Interviewer: A phenylalanine sits on a helix of our target, amid leucines, methionines and charged side chains. The protein is a DUF458 domain-containing protein from Candidatus Doudnabacteria.

Its sequence is: MQKLQFETLTQEKDLFFNDFKSPTYGSLSFDNAVSKLLSYMESEPSLGYELIIGTDSLASNHGNAEFVSAIVVHRRNRGGIYFWSKRIEANIYNLRQRIFQEALLSLRLAEQLINELKKRDLDEFSLTIHVDIGPNGESRQMLHEIVGMIRGNGFAVKTKPDSYGASSVADRHT

The starting minibinder is: MLIVIDRAGRRYDIARALASVEYDDGSFYAFLEAIGEPDLDRDLSDVILETPSGTYRGDLLLVVPYSRNRRTFFFRGRRIA

This is the structural model for those sequences.
């Protein structure tokens, strides 16, 4: 499997995701969200942690869709914290558009996060993208394509029924 | 340089690939961003995608039409050169 990258998306100072919220920390930039998630893990470094990224959406009657992308820091058997960023996109009229956009937003956030962690010399983290797509016939080909894209770009992936964290965050804040 | 060529031979500039993957069998998928191409505003079947690393034939699917000046697409296709 070969990945093609024509531009570096995460070396620019104008970050694609930079307006985050957290129930624990309020409103914060991406840089501050990363600092908080690292402090959270460092506060109990002997615990197992899982970093999860996902995006979910709610279509509106007006052709807009609201997308919530989340970073979840899960302590095994102890809950966790999360950060979310909301985007409203016009002219999203069908499920295909929403499914592909959810996947793209998760990939972009995951790339942004992993590049920031690498810049901080923290390249040992397991980062998993959760994709909330069922295996039914019409979405099966899209699921295959999306899973392949995620894995081909170096991320672990979980799908239904094993995906859970990002859809919970999206439901609370859409 | 990324260029989409439709069945009529019209060329559209693609600003960047946001993510892509190519398999050993030549299957290729990409999220593409078009900037400054107001007429590239819909799905296109059977297009050519020219990239620095190869040429592909496939379908271009509209994802988000942010504005007349900026849209994202999903390309699904196969290497031909």
């Amino acid at each position: 499997m070969q990945k093609l990258q024509f531009e570096t998306l995460t070396q620019e100072k104008d970050l694609f995701f930079n307006d985050f919220k957290s129930p624990t920390y309020g409103s914060l930039s991406f840089d501050n969200a990363v600092s908080k998630l690292l402090s959270y893990m460092e506060s109990e470094p002997s615990l197992g942690y899982e970093l999860i990224i996902g995006t979910d959406s709610l279509a509106s009657n007006h052709g807009n869709a609201e997308f919530v992308s989340a970073i979840v820091v899960h302590r095994r058997n102890r809950g966790g914290i999360y950060f979310w960023s909301k985007r409203i996109e016009a002219n999203i009229y069908n499920l295909r558009q929403r499914i592909f956009q959810e996947a793209l937003l998760s990939l972009r956030l995951a790339e942004q996060l992993i590049n920031e962690l690498k810049k901080r010399d923290l390249d040992e983290f397991s980062l998993t993208i959760h994709v909330d797509i069922g295996p039914n016939g019409e979405s099966r080909q899209m699921l295959h394509e999306i899973v392949g894209m995620i894995r081909g770009n170096g991320f672990a992936v979980k799908t239904k029924p094993d995906s859970y964290g990002a859809s919970s965050v999206a439901d609370r804040h859409t | 340089m990324l260029i989409v060529i439709d069945r009529a031979g019209r060329r559209y500039d693609i600003a960047r690939a946001l993510a892509s993957v190519e398999y050993d069998d030549g299957s290729f998928y990409a999220f593409l961003e078009a900037i400054g191409e107001p007429d590239l505003d819909r799905d296109l079947s059977d297009v050519i995608l020219e990239t620095p690393s190869g040429t592909y034939r496939g379908d271009l699917l509209l994802v988000v039409p942010y504005s007349r000046n900026r849209r994202t697409f999903f390309f699904r296709g196969r290497r031909i050169a």

How do they meet?

Designer: Every structure and binding effect here is computed, not measured. That phenylalanine, target F100, lies against binder F31, V63 and F74, all on strands. Each design makes substitutions in the template, the best binder so far.

Interviewer: Take Y66N with F74R. Binder Y66 touches target E89 and hydrogen-bonds to Q101; F74 covers target F100, E145 and M149.

Designer: The pair scores far below the template, with no reliable binding arrangement. Losing both rings and bringing a charge near F100 probably disrupts nonpolar packing.

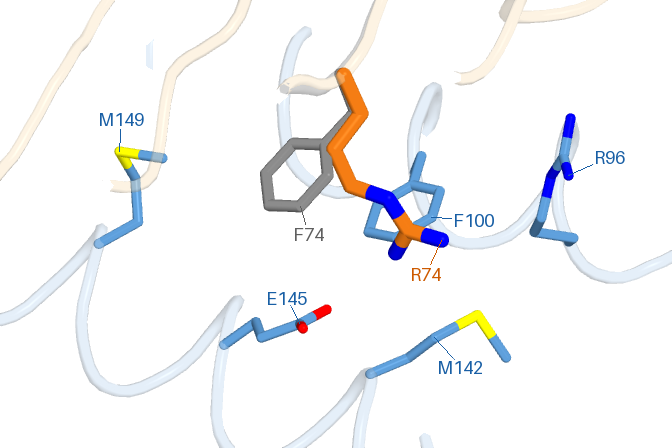
F74R, overlaid on the template's pose near target F100, E145 and M149, with the old side chain gray, the new orange and target residues blue. These views use one predicted model apiece and draw its polar contacts as dashes; some don't hold up in repeat predictions, and the text doesn't count them.

Interviewer: What about Y29A with R76L? Binder Y29 rests against target E145, and R76 forms a salt bridge with it.

Designer: Binding is predicted to weaken greatly, and the binder's placement becomes uncertain. E145 may need at least one of these partners.

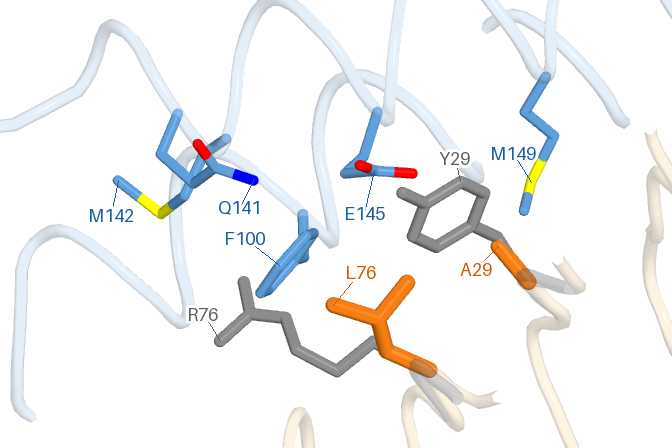
Y29A and R76L near target M142, E145 and M149.

Interviewer: And R76L alone, replacing that bridging arginine?

Designer: It also scores far below the template, without a dependable pose. This substitution suffices for the loss, probably because leucine cannot pair with E145's negative charge.

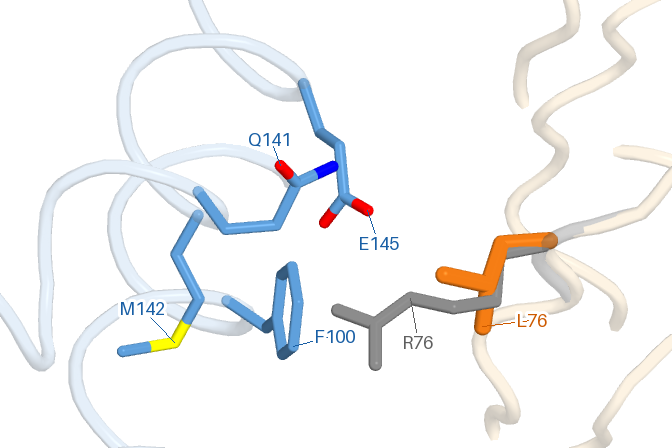
R76L, overlaid on the template's pose near target M142 and E145.

Interviewer: Consider V21S with L61M. Binder V21 contacts target M149, and L61 contacts target R96.

Designer: Predicted binding weakens sharply, leaving no clear docking. Serine may be too polar for M149, though L61M could contribute.

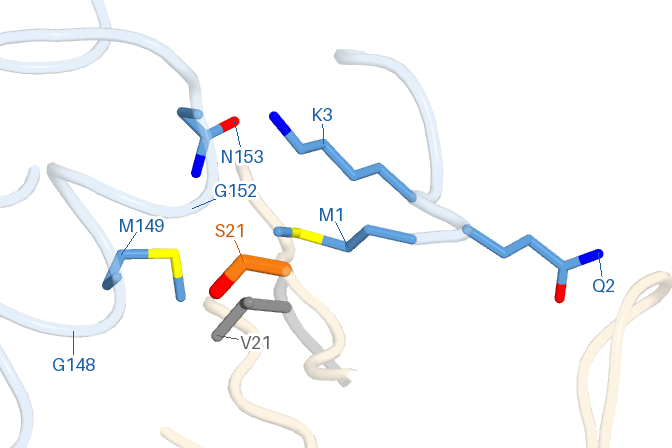
V21S near target M149, G152 and N153.

Interviewer: And A30T with T72S? Binder A30 grazes target M149; T72 skims target Q101 and L104.

Designer: This scores above the template and replaces it. Both positions stay peripheral, but binder A19 gains a backbone hydrogen bond to target N153, and binder Y29 reaches M149. The benefit may therefore be indirect.

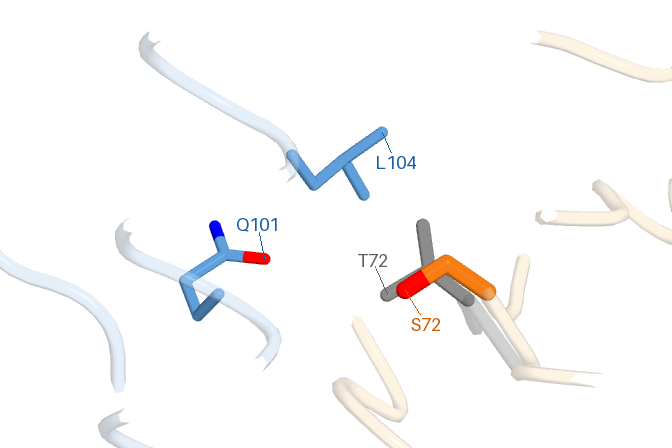
T72S near target Q101 and L104.

Interviewer: What does S27R do? Binder S27 has no lasting contact with the target.

Designer: It is predicted to strengthen binding and is carried forward. The arginine finds no steady partner either, so contacts don't explain the gain.

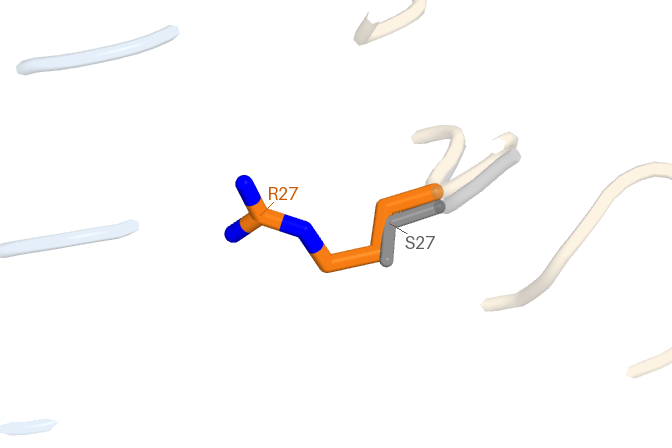
S27R, with no target residue close enough to draw.

Interviewer: How about L18M? Binder L18, on a strand, lies against target F6 and L104.

Designer: The design scores far below the template and cannot be placed reliably. Methionine is also nonpolar, so leucine's branched shape may matter.

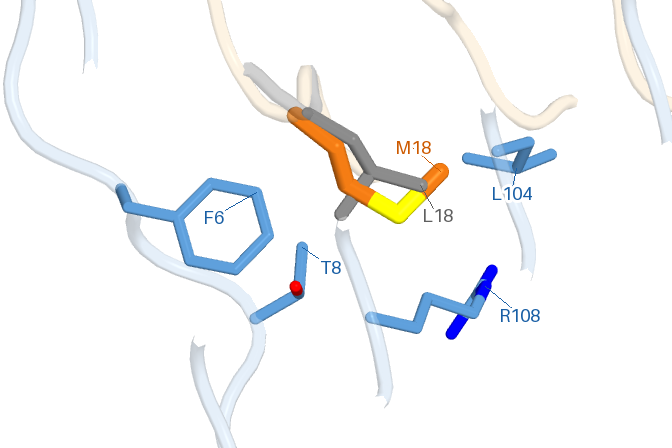
L18M, overlaid on the template's pose near target F6, L104 and R108.

Interviewer: Take F31Y with L61V. Binder F31 meets target F100, L104 and M149; L61 leans on target R96.

Designer: Together they are predicted to weaken binding greatly. Both keep those neighbors, and the tyrosine adds hydrogen bonding to the target backbone. Burying its hydroxyl may cost more than that repays, but the valine's effect isn't separated.

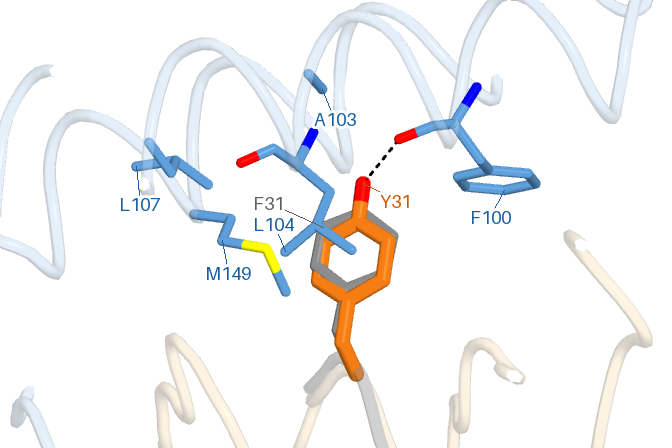
F31Y among target F100, L104 and M149.

Interviewer: And L18D with V21M? Binder L18 touches target F6 and L104, while V21 touches target M1 and M149.

Designer: That scores far below the template, with no trustworthy arrangement. Aspartate probably suits its nonpolar surroundings poorly, and the longer methionine may crowd its neighbors.

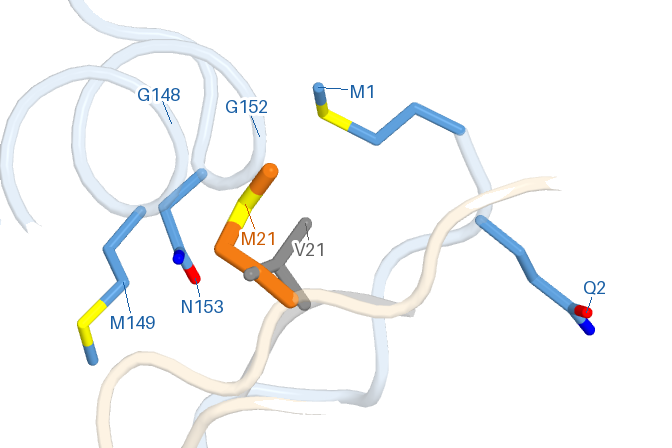
V21M, overlaid on the template's pose near target M1, M149 and G152.

Interviewer: What of L18Y with A19V? Next to that same leucine, binder loop residue A19 contacts target F6 and L107, its backbone bonding to N153.

Designer: Predicted binding weakens greatly. The tyrosine lies against target R108 and hydrogen-bonds to it, while the valine retains L107 and the N153 bond. Neither now contacts F6 or L104, which may outweigh the additions.

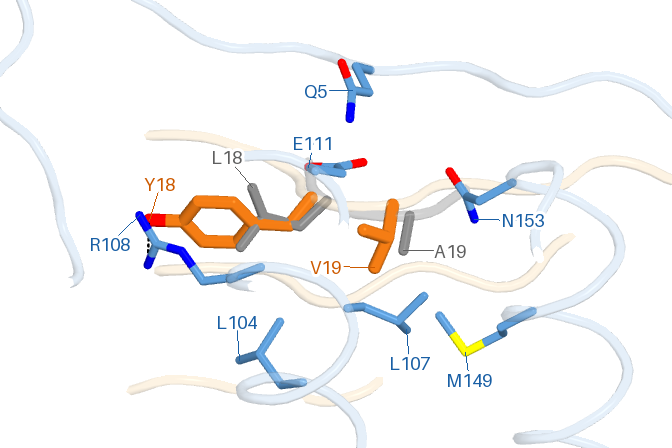
L18Y and A19V near target L107, R108 and N153.

Interviewer: Consider L18F with R76Q, changing the leucine beside target L104 and the arginine bridging to target E145.

Designer: It scores far below the template, and the docking is unresolved. Neutral glutamine cannot form the salt bridge, echoing R76L, though the bulkier ring may also hurt.

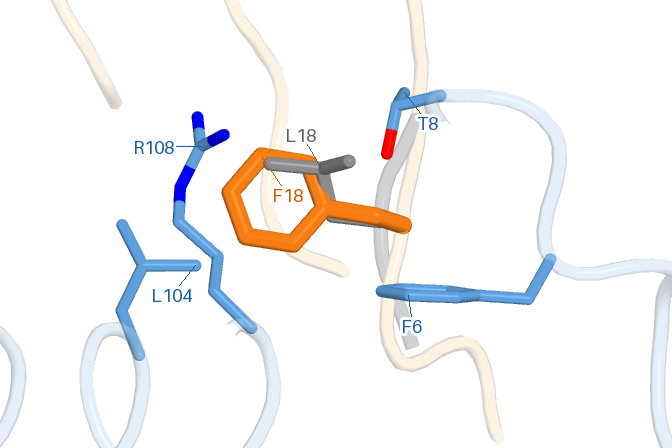
L18F, overlaid on the template's pose near target F6, L104 and R108.

Interviewer: And E33D with S53D? Binder E33 only brushes target R108, and S53, in a binder loop, has no steady partner.

Designer: The pair is predicted to weaken binding greatly. Yet binder D33 forms a salt bridge with R108, and binder R16 with target E111, while D53 stays free. R16 also nears the like-charged R108, but the contacts offer no clear explanation.

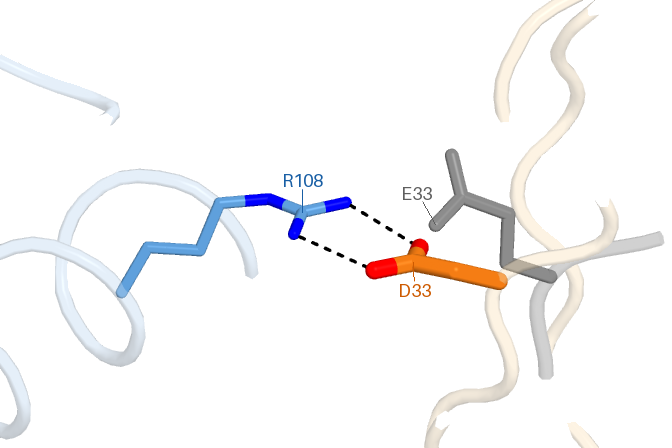
E33D beside target R108.

Interviewer: How about A17V with F31L? Binder A17 grazes target E7; F31 covers target F100, L104 and M149.

Designer: This scores far below the template, with no convincing placement. Leucine may underfill the ring's space, although A17V could share responsibility.

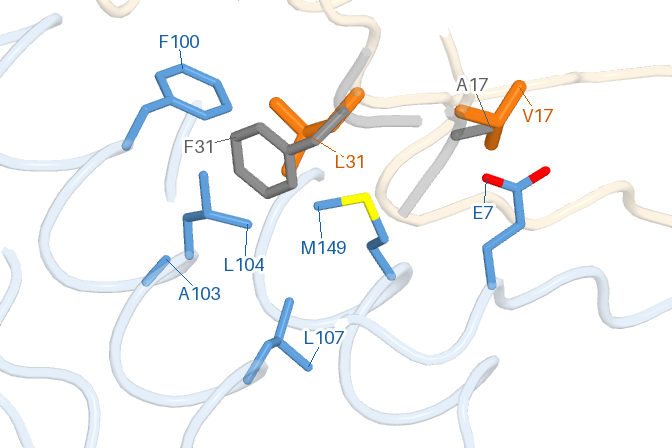
A17V and F31L with target E7, F100, L104 and M149.

Interviewer: Take V64H with F74L. Binder V64 meets target E89, I92 and Q101; F74 meets target F100, E145 and M149.

Designer: A large weakening of binding is predicted. The histidine loses I92, the leucine loses E145, and binder V63 loses its backbone hydrogen bond to target Q97. Despite gains elsewhere, these strands probably fit less snugly.

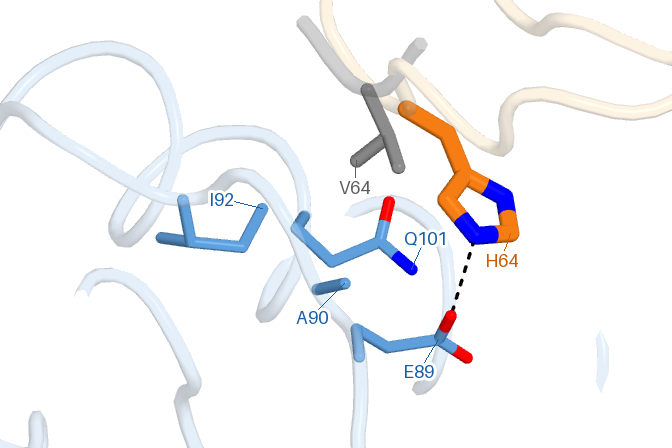
V64H near target E89, I92 and Q101.

Interviewer: What about A19G with P65Q? Binder A19 touches target F6 and L107 and bonds to N153; P65 rests on target N91.

Designer: This scores above the template and takes its place. The glycine keeps only the backbone bond, and the glutamine just skims target A90 and N91. The binder shifts, bringing its L18 against target L107 and R108 and giving its S20 a backbone hydrogen bond to N153. Either substitution might allow this by freeing the backbone.

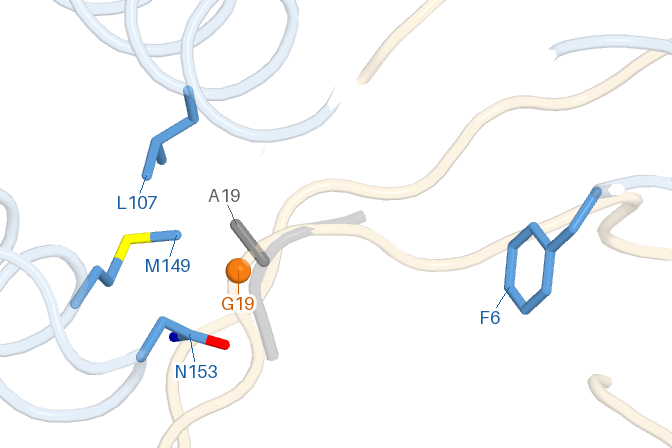
A19G near target F6, L107 and N153.

Interviewer: And L18W, with that leucine now against target L107 and R108?

Designer: Binding is predicted to weaken sharply. Tryptophan contacts target L104 and R108, but binder S20, F31 and E33 lose their respective links to target N153, L107 and R108. The large ring probably displaces its neighbors.

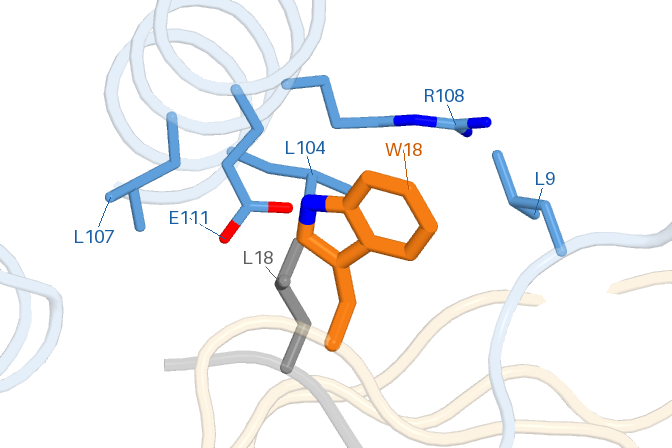
L18W near target L104, L107 and R108.

Interviewer: Consider E33K with S72M. Binder E33 forms a salt bridge with target R108; S72 lightly touches target L104 and R108.

Designer: The design scores far below the template and has no reliable pose. Lysine probably repels R108, and methionine may add crowding.

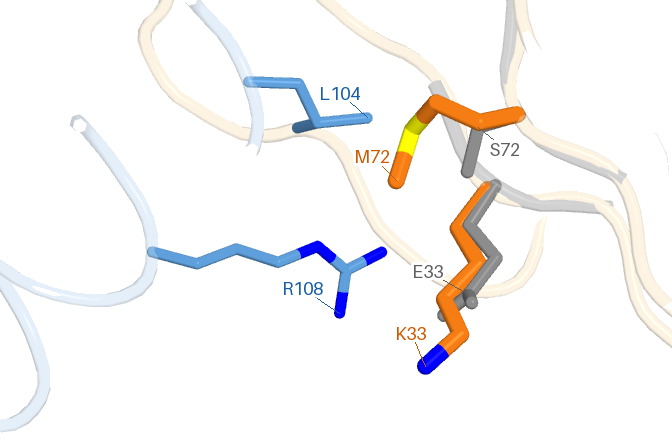
E33K and S72M, overlaid on the template's pose near target L104 and R108.

Interviewer: Which design comes out best?

Designer: The one carrying A19G, S27R, A30T, P65Q and T72S. It scores far above the start, and its interface is predicted with confidence.

Its sequence is: MLIVIDRAGRRYDIARALGSVEYDDGRFYTFLEAIGEPDLDRDLSDVILETPSGTYRGDLLLVVQYSRNRRSFFFRGRRIA

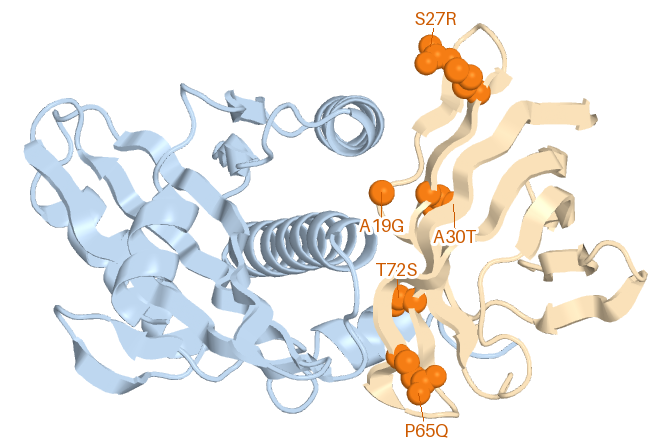
The whole final complex, target pale blue and binder pale orange, with side chains that differ from the start as orange spheres.

Interviewer: What does this target want from a binder?

Designer: The predictions favor a closely fitted nonpolar center: binder F31 and F74 over target F100 and M149, binder V21 and Y29 beside M149, and binder L18 against target L107 and R108. The case for leucine rests partly on single substitutions; the others change only in pairs.

Around that center, they favor complementary charges, with binder R76 facing target E145 and binder E33 facing target R108. The binder strand carrying V63, V64 and Y66 adds packing and backbone hydrogen bonds, while small binder loop residues G19 and S20 bond through their backbones to target N153.

They disfavor polar or resized side chains in the center, bulkier residues at binder position 18, and removing or reversing those paired charges. An added hydrogen bond or salt bridge does not by itself ensure stronger predicted binding.